# A nanobody against a DUF1488 protein, edit by edit

The starting design was a nanobody (VHH) of 118 residues, seated against the helices and C-terminal tail of its target, a DUF1488 domain-containing protein from Gammaproteobacteria. Every structure and binding effect described here was computed, not measured.

Target: MNQSIIFPDIQDWDEENQSITFPAQQSGALIECVMSIEELSRLAGKEIKEGDQALVIFSELRFDIEELAEELIEEEEYDSSNRIQIKVL

Starting nanobody: EVQLVESGGGLVQAGGSLRLSCAASGFTVSKNSMGWYRQAPGKQRVVVASIFKRGTTIYPDSVKGRFTISRDNAKNTVYLQMNSLKPEDTAVYYCAKRRLSEGPAAHWGQGTQVTVSS

Structure prediction before any mutation:
């Protein structure tokens, strides 16, 4: 299952779910990844209270977050909506 | 063949310290995210420290500030410094390649027992 995964340099803030969504691409298929503000705060080691702050911190930690997403995709850990929910711990 | 050998566990009084070591072979520690896990009797194995490929470290709140993961890439070895130990830290401790979910290909060593008495 070691297929190439690419992450386009785009992300969106989801105000309703308090999360950042971002795509991954594997073999031409798009995969939606979700990083909650809570999980992002845990990774960053600091409180994050608003979307603009979350997007900045996400950009700083993007490589670590992509590593987490790759692991989950390789393990086929999709949720019931076929999305990847990022978990730090 | 992937092998992980944990050592450094033992019996220690509450408030004491231990340093665990994990000698890895069959893969390169520096090219993988690594984790320390623990399992108390009758409970699930849980992560207590992670070190990412780029050196970022993460800890659950239960051990944050007391435990420190590190690695020595030249020795292909991962360490866990445990300070201010509490009876609730009593468990068998394992190191492994970091995984967010357990799959059938997970590789575990025998672990090292840590027992903290009050």
């Amino acid at each position: 299952m070691n297929q190439s995964i690419i992450f386009p340099d785009i992300q969106d803030w989801d105000e309703e779910n308090q999360s950042i969504t971002f795509p991954a691409q594997q073999s031409g298929a798009l995969i939606e990844c979700v990083m909650s503000i809570e999980e992002l705060s845990r990774l960053a080691g600091k409180e994050i209270k608003e979307g603009d702050q979350a997007l900045v911190i996400f950009s700083e930690l993007r490589f670590d977050i992509e590593e987490l997403a790759e692991e989950l995709i390789e393990e086929e850990e999709y949720d019931s909506s076929n999305r990847i929910q990022i978990k730090v711990l | 063949e992937v092998q992980l050998v944990e050592s450094g566990g033992g019996l220690v009084q509450a408030g004491g310290s231990l340093r665990l070591s994990c000698a890895a072979s069959g893969f390169t520690v520096s090219k993988n995210s690594m984790g320390w896990y623990r399992q108390a009797p009758g409970k699930q194995r849980v992560v207590v420290a992670s070190i990412f490929k780029r050196g970022t470290t993460i800890y659950p709140d239960s051990v944050k500030g007391r435990f420190t993961i590190s690695r020595d890439n030249a020795k292909n070895t991962v360490y866990l410094q445990m300070n201010s130990l509490k009876p609730e830290d009593t468990a068998v401790y394992y190191c492994a390649k970091r995984r967010l979910s357990e799959g059938p290909a997970a590789h575990w060593g025998q672990g090292t027992q840590v027992t903290v008495s009050s």

Numbering runs sequentially along each chain, with no antibody scheme.

The binder's CDR2 loop supplied much of the interface. Phe52 lay against target Leu43, Asp64 and Leu68, Lys53 against target Glu67, and Arg54 against target Phe63, while Thr56 hydrogen-bonded to target Asp64. Ile58 met target Leu43, Val88 and Leu89, with framework residues Val47 and Pro60 also flanking that terminal leucine.

In CDR1, Ser33 hydrogen-bonded to target Glu67. In CDR3, Arg98 bonded to the backbone of target Val88, Arg99 formed a salt bridge with target Glu75, Leu100 rested on target Leu72, and Ser101 bonded to target Glu77.

## The hydrophobic patch between helices and tail

Step 1, I58M + R98W + L100R, gave a poorer predicted binder, and the start remained the running best. The variant could not be placed reliably, so its contacts were unknown. A charge facing target Leu72, or a bulky ring where arginine had bonded to target Val88, could have been responsible, but neither was tested alone.

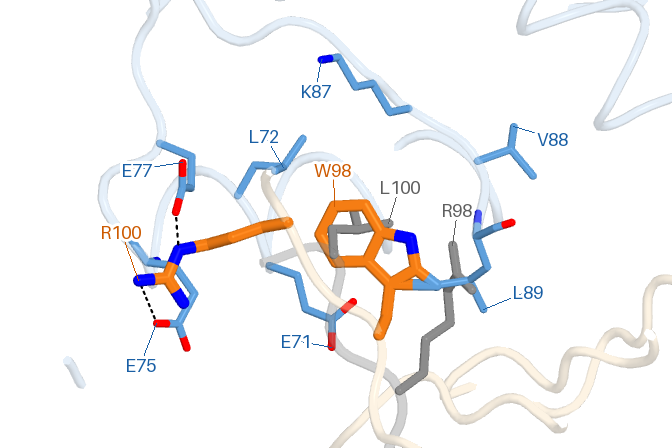
R98W + L100R near target Glu71, Leu72 and Val88, with old side chains in gray, new ones in orange and target residues in blue. Each close-up shows one of several predicted models, with close polar atoms joined by dashes; the text goes by what most predictions agree on, which may be fewer bonds.

Step 2, I58V, produced a better predicted binder and was carried forward. Valine, one carbon smaller, kept target Leu43, Val88 and Leu89 and added target Arg42, although binder Ser101 lost its bond to target Glu77. The smaller branched side chain may have fitted more easily beside the tail in this design.

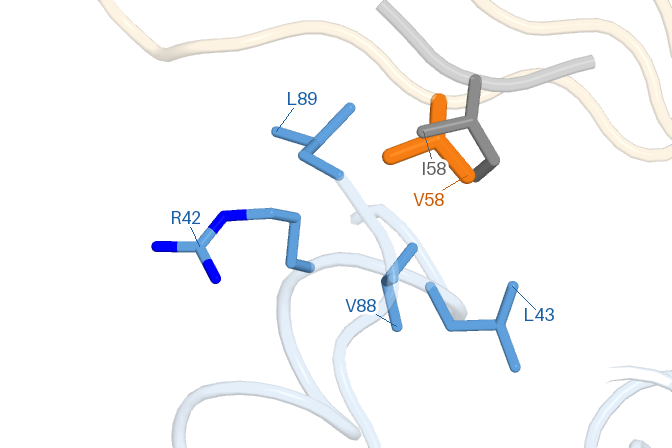
I58V among target Arg42, Leu43, Val88 and Leu89.

With F52L in step 3, the design became a better predicted binder and the new running best. Leucine still met target Asp64 and Leu68 but no longer reached Leu43, and binder Ser101 lost a bond it had been making to target Glu75. Lost contacts do not explain a gain; perhaps leucine followed the helix surface better than a rigid ring.

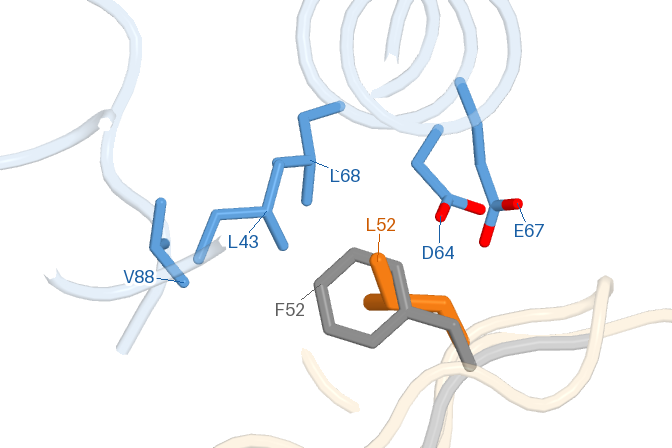
F52L beside target Leu43, Asp64, Glu67 and Leu68.

## Along the acidic helix

Step 4 combined S33L + R98K + E102K into a better predicted binder, and all three edits were carried forward. Ser33 had been bonding to target Glu67 and Glu71, whereas Leu33 only grazed Glu67. Lys98 exchanged arginine's salt bridge with target Glu71 and bonds to the backbone of target Lys87 and Val88 for a bond to the backbone of Leu89. Lys102 brushed target Glu77, possibly suiting this acidic surface better than glutamate. Binder Leu100 gained contact with target Leu68, and both its backbone and Ser101 bonded to target Glu75. This step alone could not apportion the credit.

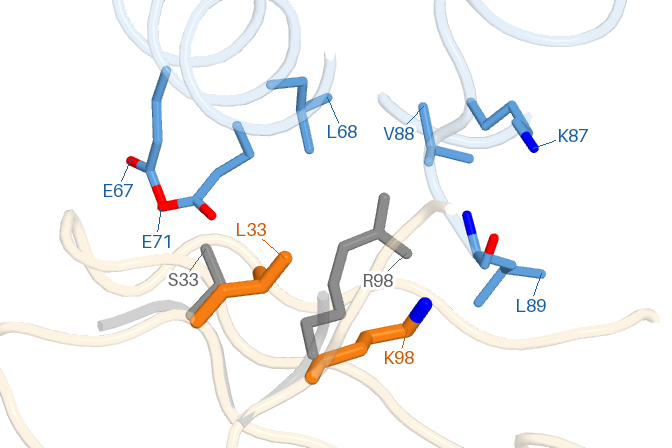
S33L + R98K with target Glu67, Glu71, Lys87, Val88 and Leu89.

R54N, in step 5, made a far poorer predicted binder and was dropped. Arg54 had lain against target Phe63, while asparagine instead bonded to target Asp64 and, through its backbone, Glu67. Arginine's long chain and flat guanidinium group can cover an aromatic ring, and the new hydrogen bonds apparently could not replace that contact.

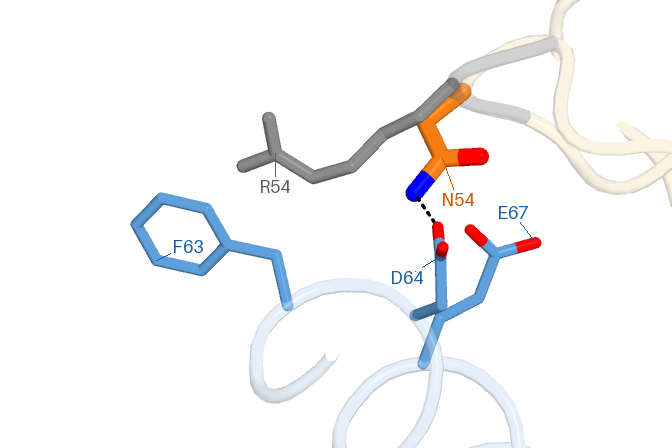
R54N near target Phe63, Asp64 and Glu67.

Step 6, the reversal L33S, gave a much poorer predicted binder, so Leu33 stayed. Serine recovered its bonds to target Glu67 and Glu71, while binder Ser101 lost close contact with target Glu75. This isolated leucine as valuable, although its faint contact did not explain why. Bonds to exposed carboxylates often gain little, because water already satisfies those groups.

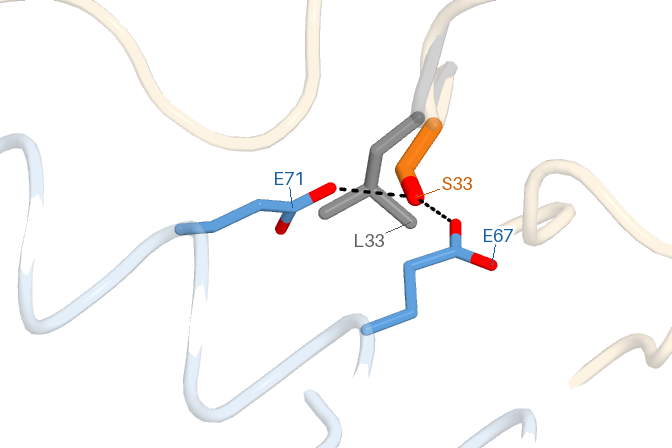
L33S facing target Glu67 and Glu71.

Step 7 made the CDR3 edits K98Q + L100I + S101A, yielding a poorer predicted binder that was not kept. Gln98 lost the bond to target Leu89, and Ala101 had no hydroxyl to offer target Glu75. The backbone at binder positions 100 and 101 now bonded to target Glu71 instead of Glu75. This shift may have cost more than a new salt bridge from binder Arg99 to target Glu75 returned.

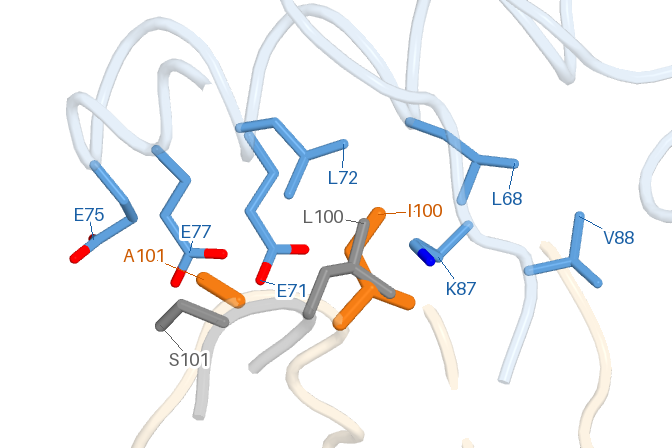
L100I + S101A against target Leu68, Glu71, Leu72, Glu75 and Glu77.

## The CDR1 and CDR2 side

After V58I in step 8, the design was about as good a predicted binder as the running best, which kept valine. Isoleucine touched target Leu43 in place of Arg42 and retained Val88 and Leu89, while binder Arg54 and Thr56 added contacts with the acidic helix. Valine's advantage in step 2 therefore seemed to depend on the surrounding residues.

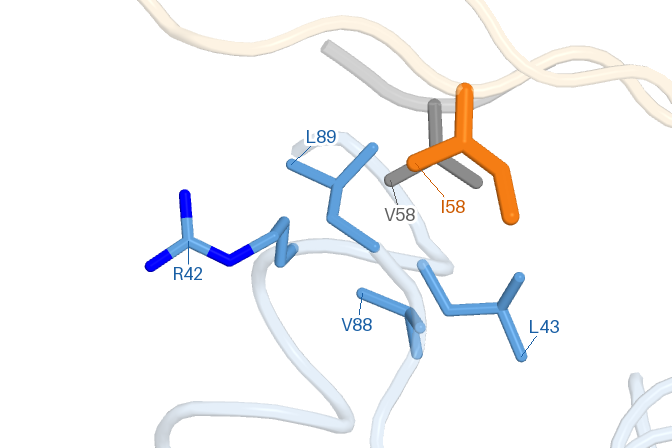
V58I beside target Arg42, Leu43, Val88 and Leu89.

Step 9 tried L33V, and the resulting far poorer predicted binder was set aside. Valine made no lasting target contact, and the backbones of binder Lys53 and Leu100 lost their bonds to target Glu67 and Glu75, respectively. Taken with the serine result, this suggested that hydrophobicity was not enough: leucine's longer reach may have supported the neighbouring loops.

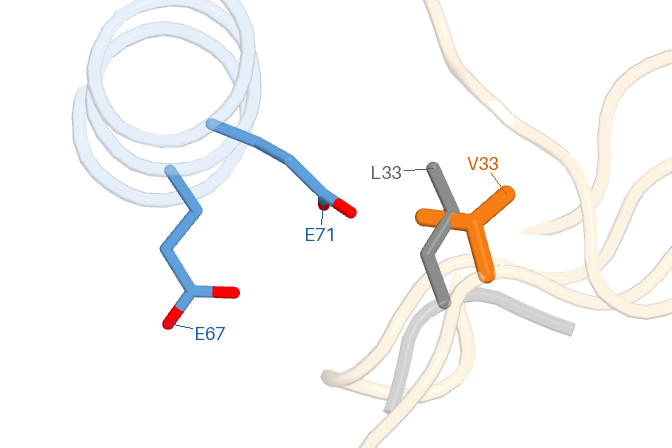
L33V with target Glu67 and Glu71.

In step 10, L52K + R54I + Y59L gave a much poorer predicted binder, leaving the running best unchanged. No dependable binding geometry emerged. The edits put a charge where Leu52 had met target Leu68, removed the arginine beside target Phe63, and replaced a tyrosine that skimmed target Arg42 and Leu89. Any of these might have contributed.

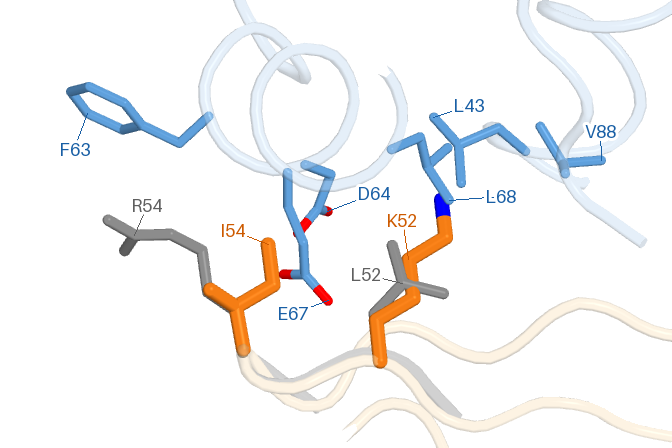
L52K + R54I laid onto the earlier design's pose, near target Phe63, Asp64, Glu67 and Leu68.

## CDR3 and its surroundings

Step 11, S101Y, led to a far poorer predicted binder, and serine was retained. Tyrosine still lay against target Glu75 and Glu77, but both the side-chain and backbone hydrogen bonds to Glu75 disappeared. Serine holds its hydroxyl close to the main chain, which probably let both groups engage the same glutamate.

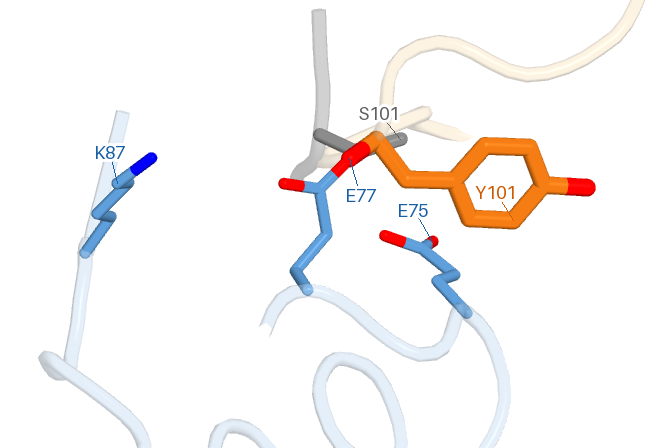
S101Y beside target Glu75, Glu77 and Lys87.

The S50R + V58Y + L100F variant of step 12 was a poorer predicted binder and went no further. Arg50 bonded to the backbone of target Val88, Tyr58 bonded to target Asp64, and Phe100 spread over more of the surface but left target Leu68. Binder Lys98 gained salt bridges with target Glu71 and Glu74, yet Ser101 lost its side-chain bond to target Glu75. The larger residues may have added contacts at the expense of better-placed ones.

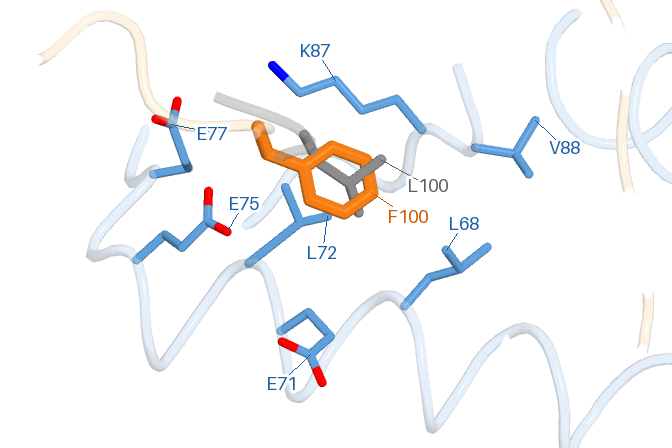
L100F among target Leu68, Glu71, Leu72, Glu75 and Val88.

K102R in step 13 left the design neither a better nor a poorer predicted binder, and lysine stayed. Both residues only brushed target Glu77, consistent with a peripheral position that accepted either positive side chain.

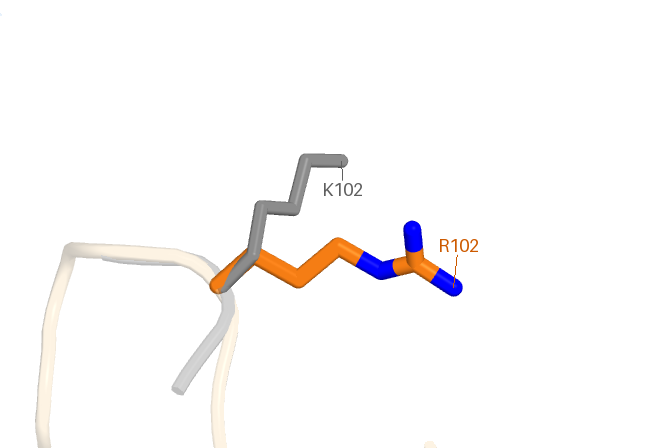
K102R, with no target residue near enough to be drawn.

Step 14, K98R, returned the starting residue and gave a better predicted binder, which became the running best. Lysine's bond to the backbone of target Leu89 gave way to glancing contacts with target Glu71, Glu75, Val88 and Leu89. These did not explain the gain, though arginine's broadly spread charge may have suited the nearby glutamates. Step 4 may thus have succeeded despite its lysine at this position.

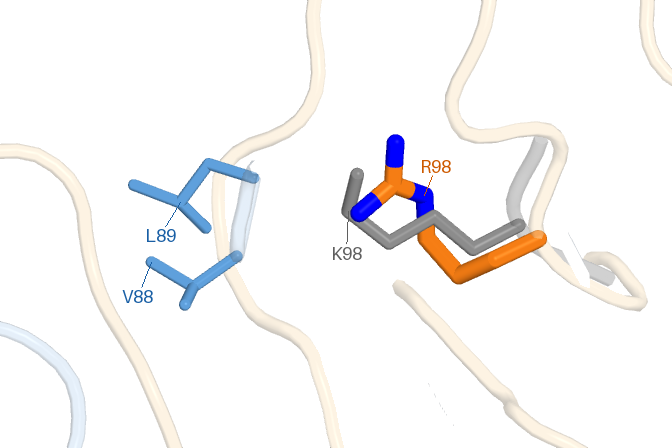
K98R near target Val88 and Leu89.

## The loops against the helix face

Step 15 introduced R54K + T56N + L100V and produced a far poorer predicted binder, which was discarded. Lys54 still reached target Phe63, but Asn56 lost threonine's bond to target Asp64, and the backbone of Val100 bonded to target Glu71 and Lys87 instead of Glu75. Binder Leu52 also slipped from target Glu67 and Leu68 toward Leu43. Both loops appeared disturbed, and no single edit could be blamed.

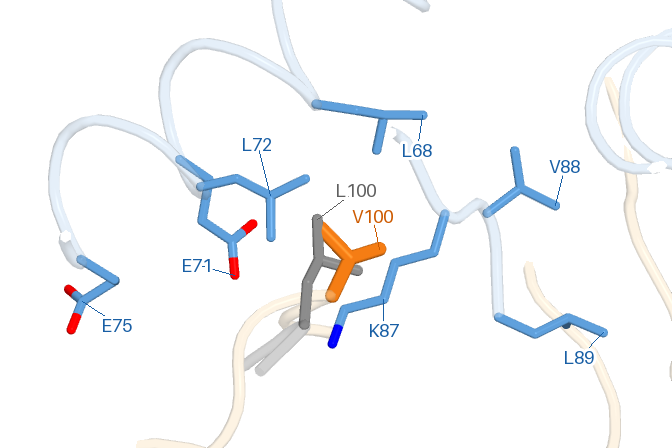
L100V with target Leu68, Glu71, Leu72, Glu75 and Lys87.

With L52H in step 16 came a much poorer predicted binder, so leucine remained. The nanobody adopted a different pose, in which histidine met target Phe63 rather than Asp64, Glu67 and Leu68. A polar ring was probably a poor match for a site that had accommodated phenylalanine and favored leucine.

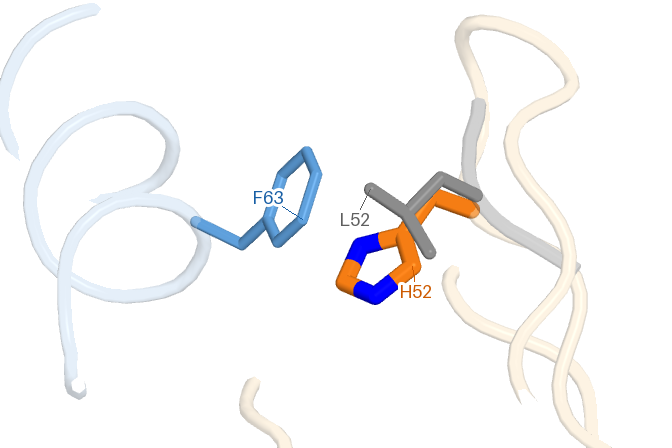
L52H beside target Phe63, with the old binder laid onto the new pose.

## The whole interface

The best design overall came from step 14 and differed from the start by S33L + F52L + I58V + E102K. It was a far better predicted binder than the start, with a confidently modelled interface.

Final nanobody: EVQLVESGGGLVQAGGSLRLSCAASGFTVSKNLMGWYRQAPGKQRVVVASILKRGTTVYPDSVKGRFTISRDNAKNTVYLQMNSLKPEDTAVYYCAKRRLSKGPAAHWGQGTQVTVSS

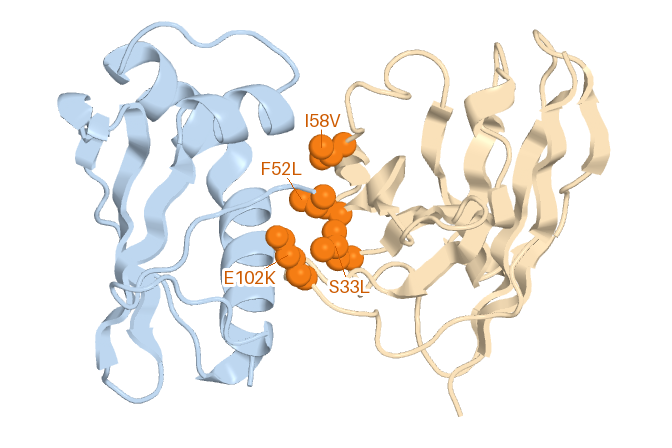
The final complex, with the target in pale blue, the binder in pale orange and side chains that differ from the start as orange spheres.

For this target, the predictions favored an interface carried by CDR2 and CDR3. In CDR2, that meant an aliphatic Leu52 against target Leu68, a long Arg54 over target Phe63, Lys53 and Thr56 bonding to target Glu67 and Asp64, and valine or isoleucine at 58 beside the tail, flanked by binder Val47 and Pro60. In CDR3, it meant Leu100 across target Leu68 and Leu72 and a small hydroxyl-bearing Ser101, both bonded to target Glu75. Leucine at binder position 33 and arginine at 98 were preferred despite their faint contacts, while 102 accepted lysine or arginine.

The predictions disfavored shorter side chains at binder position 33, histidine at 52, asparagine at 54 and a bulky ring at 101, along with combinations that loosened CDR3's hydrogen bonds to target Glu75. Extra hydrogen bonds or salt bridges were no assurance of a better predicted binder when they came at the cost of this fit.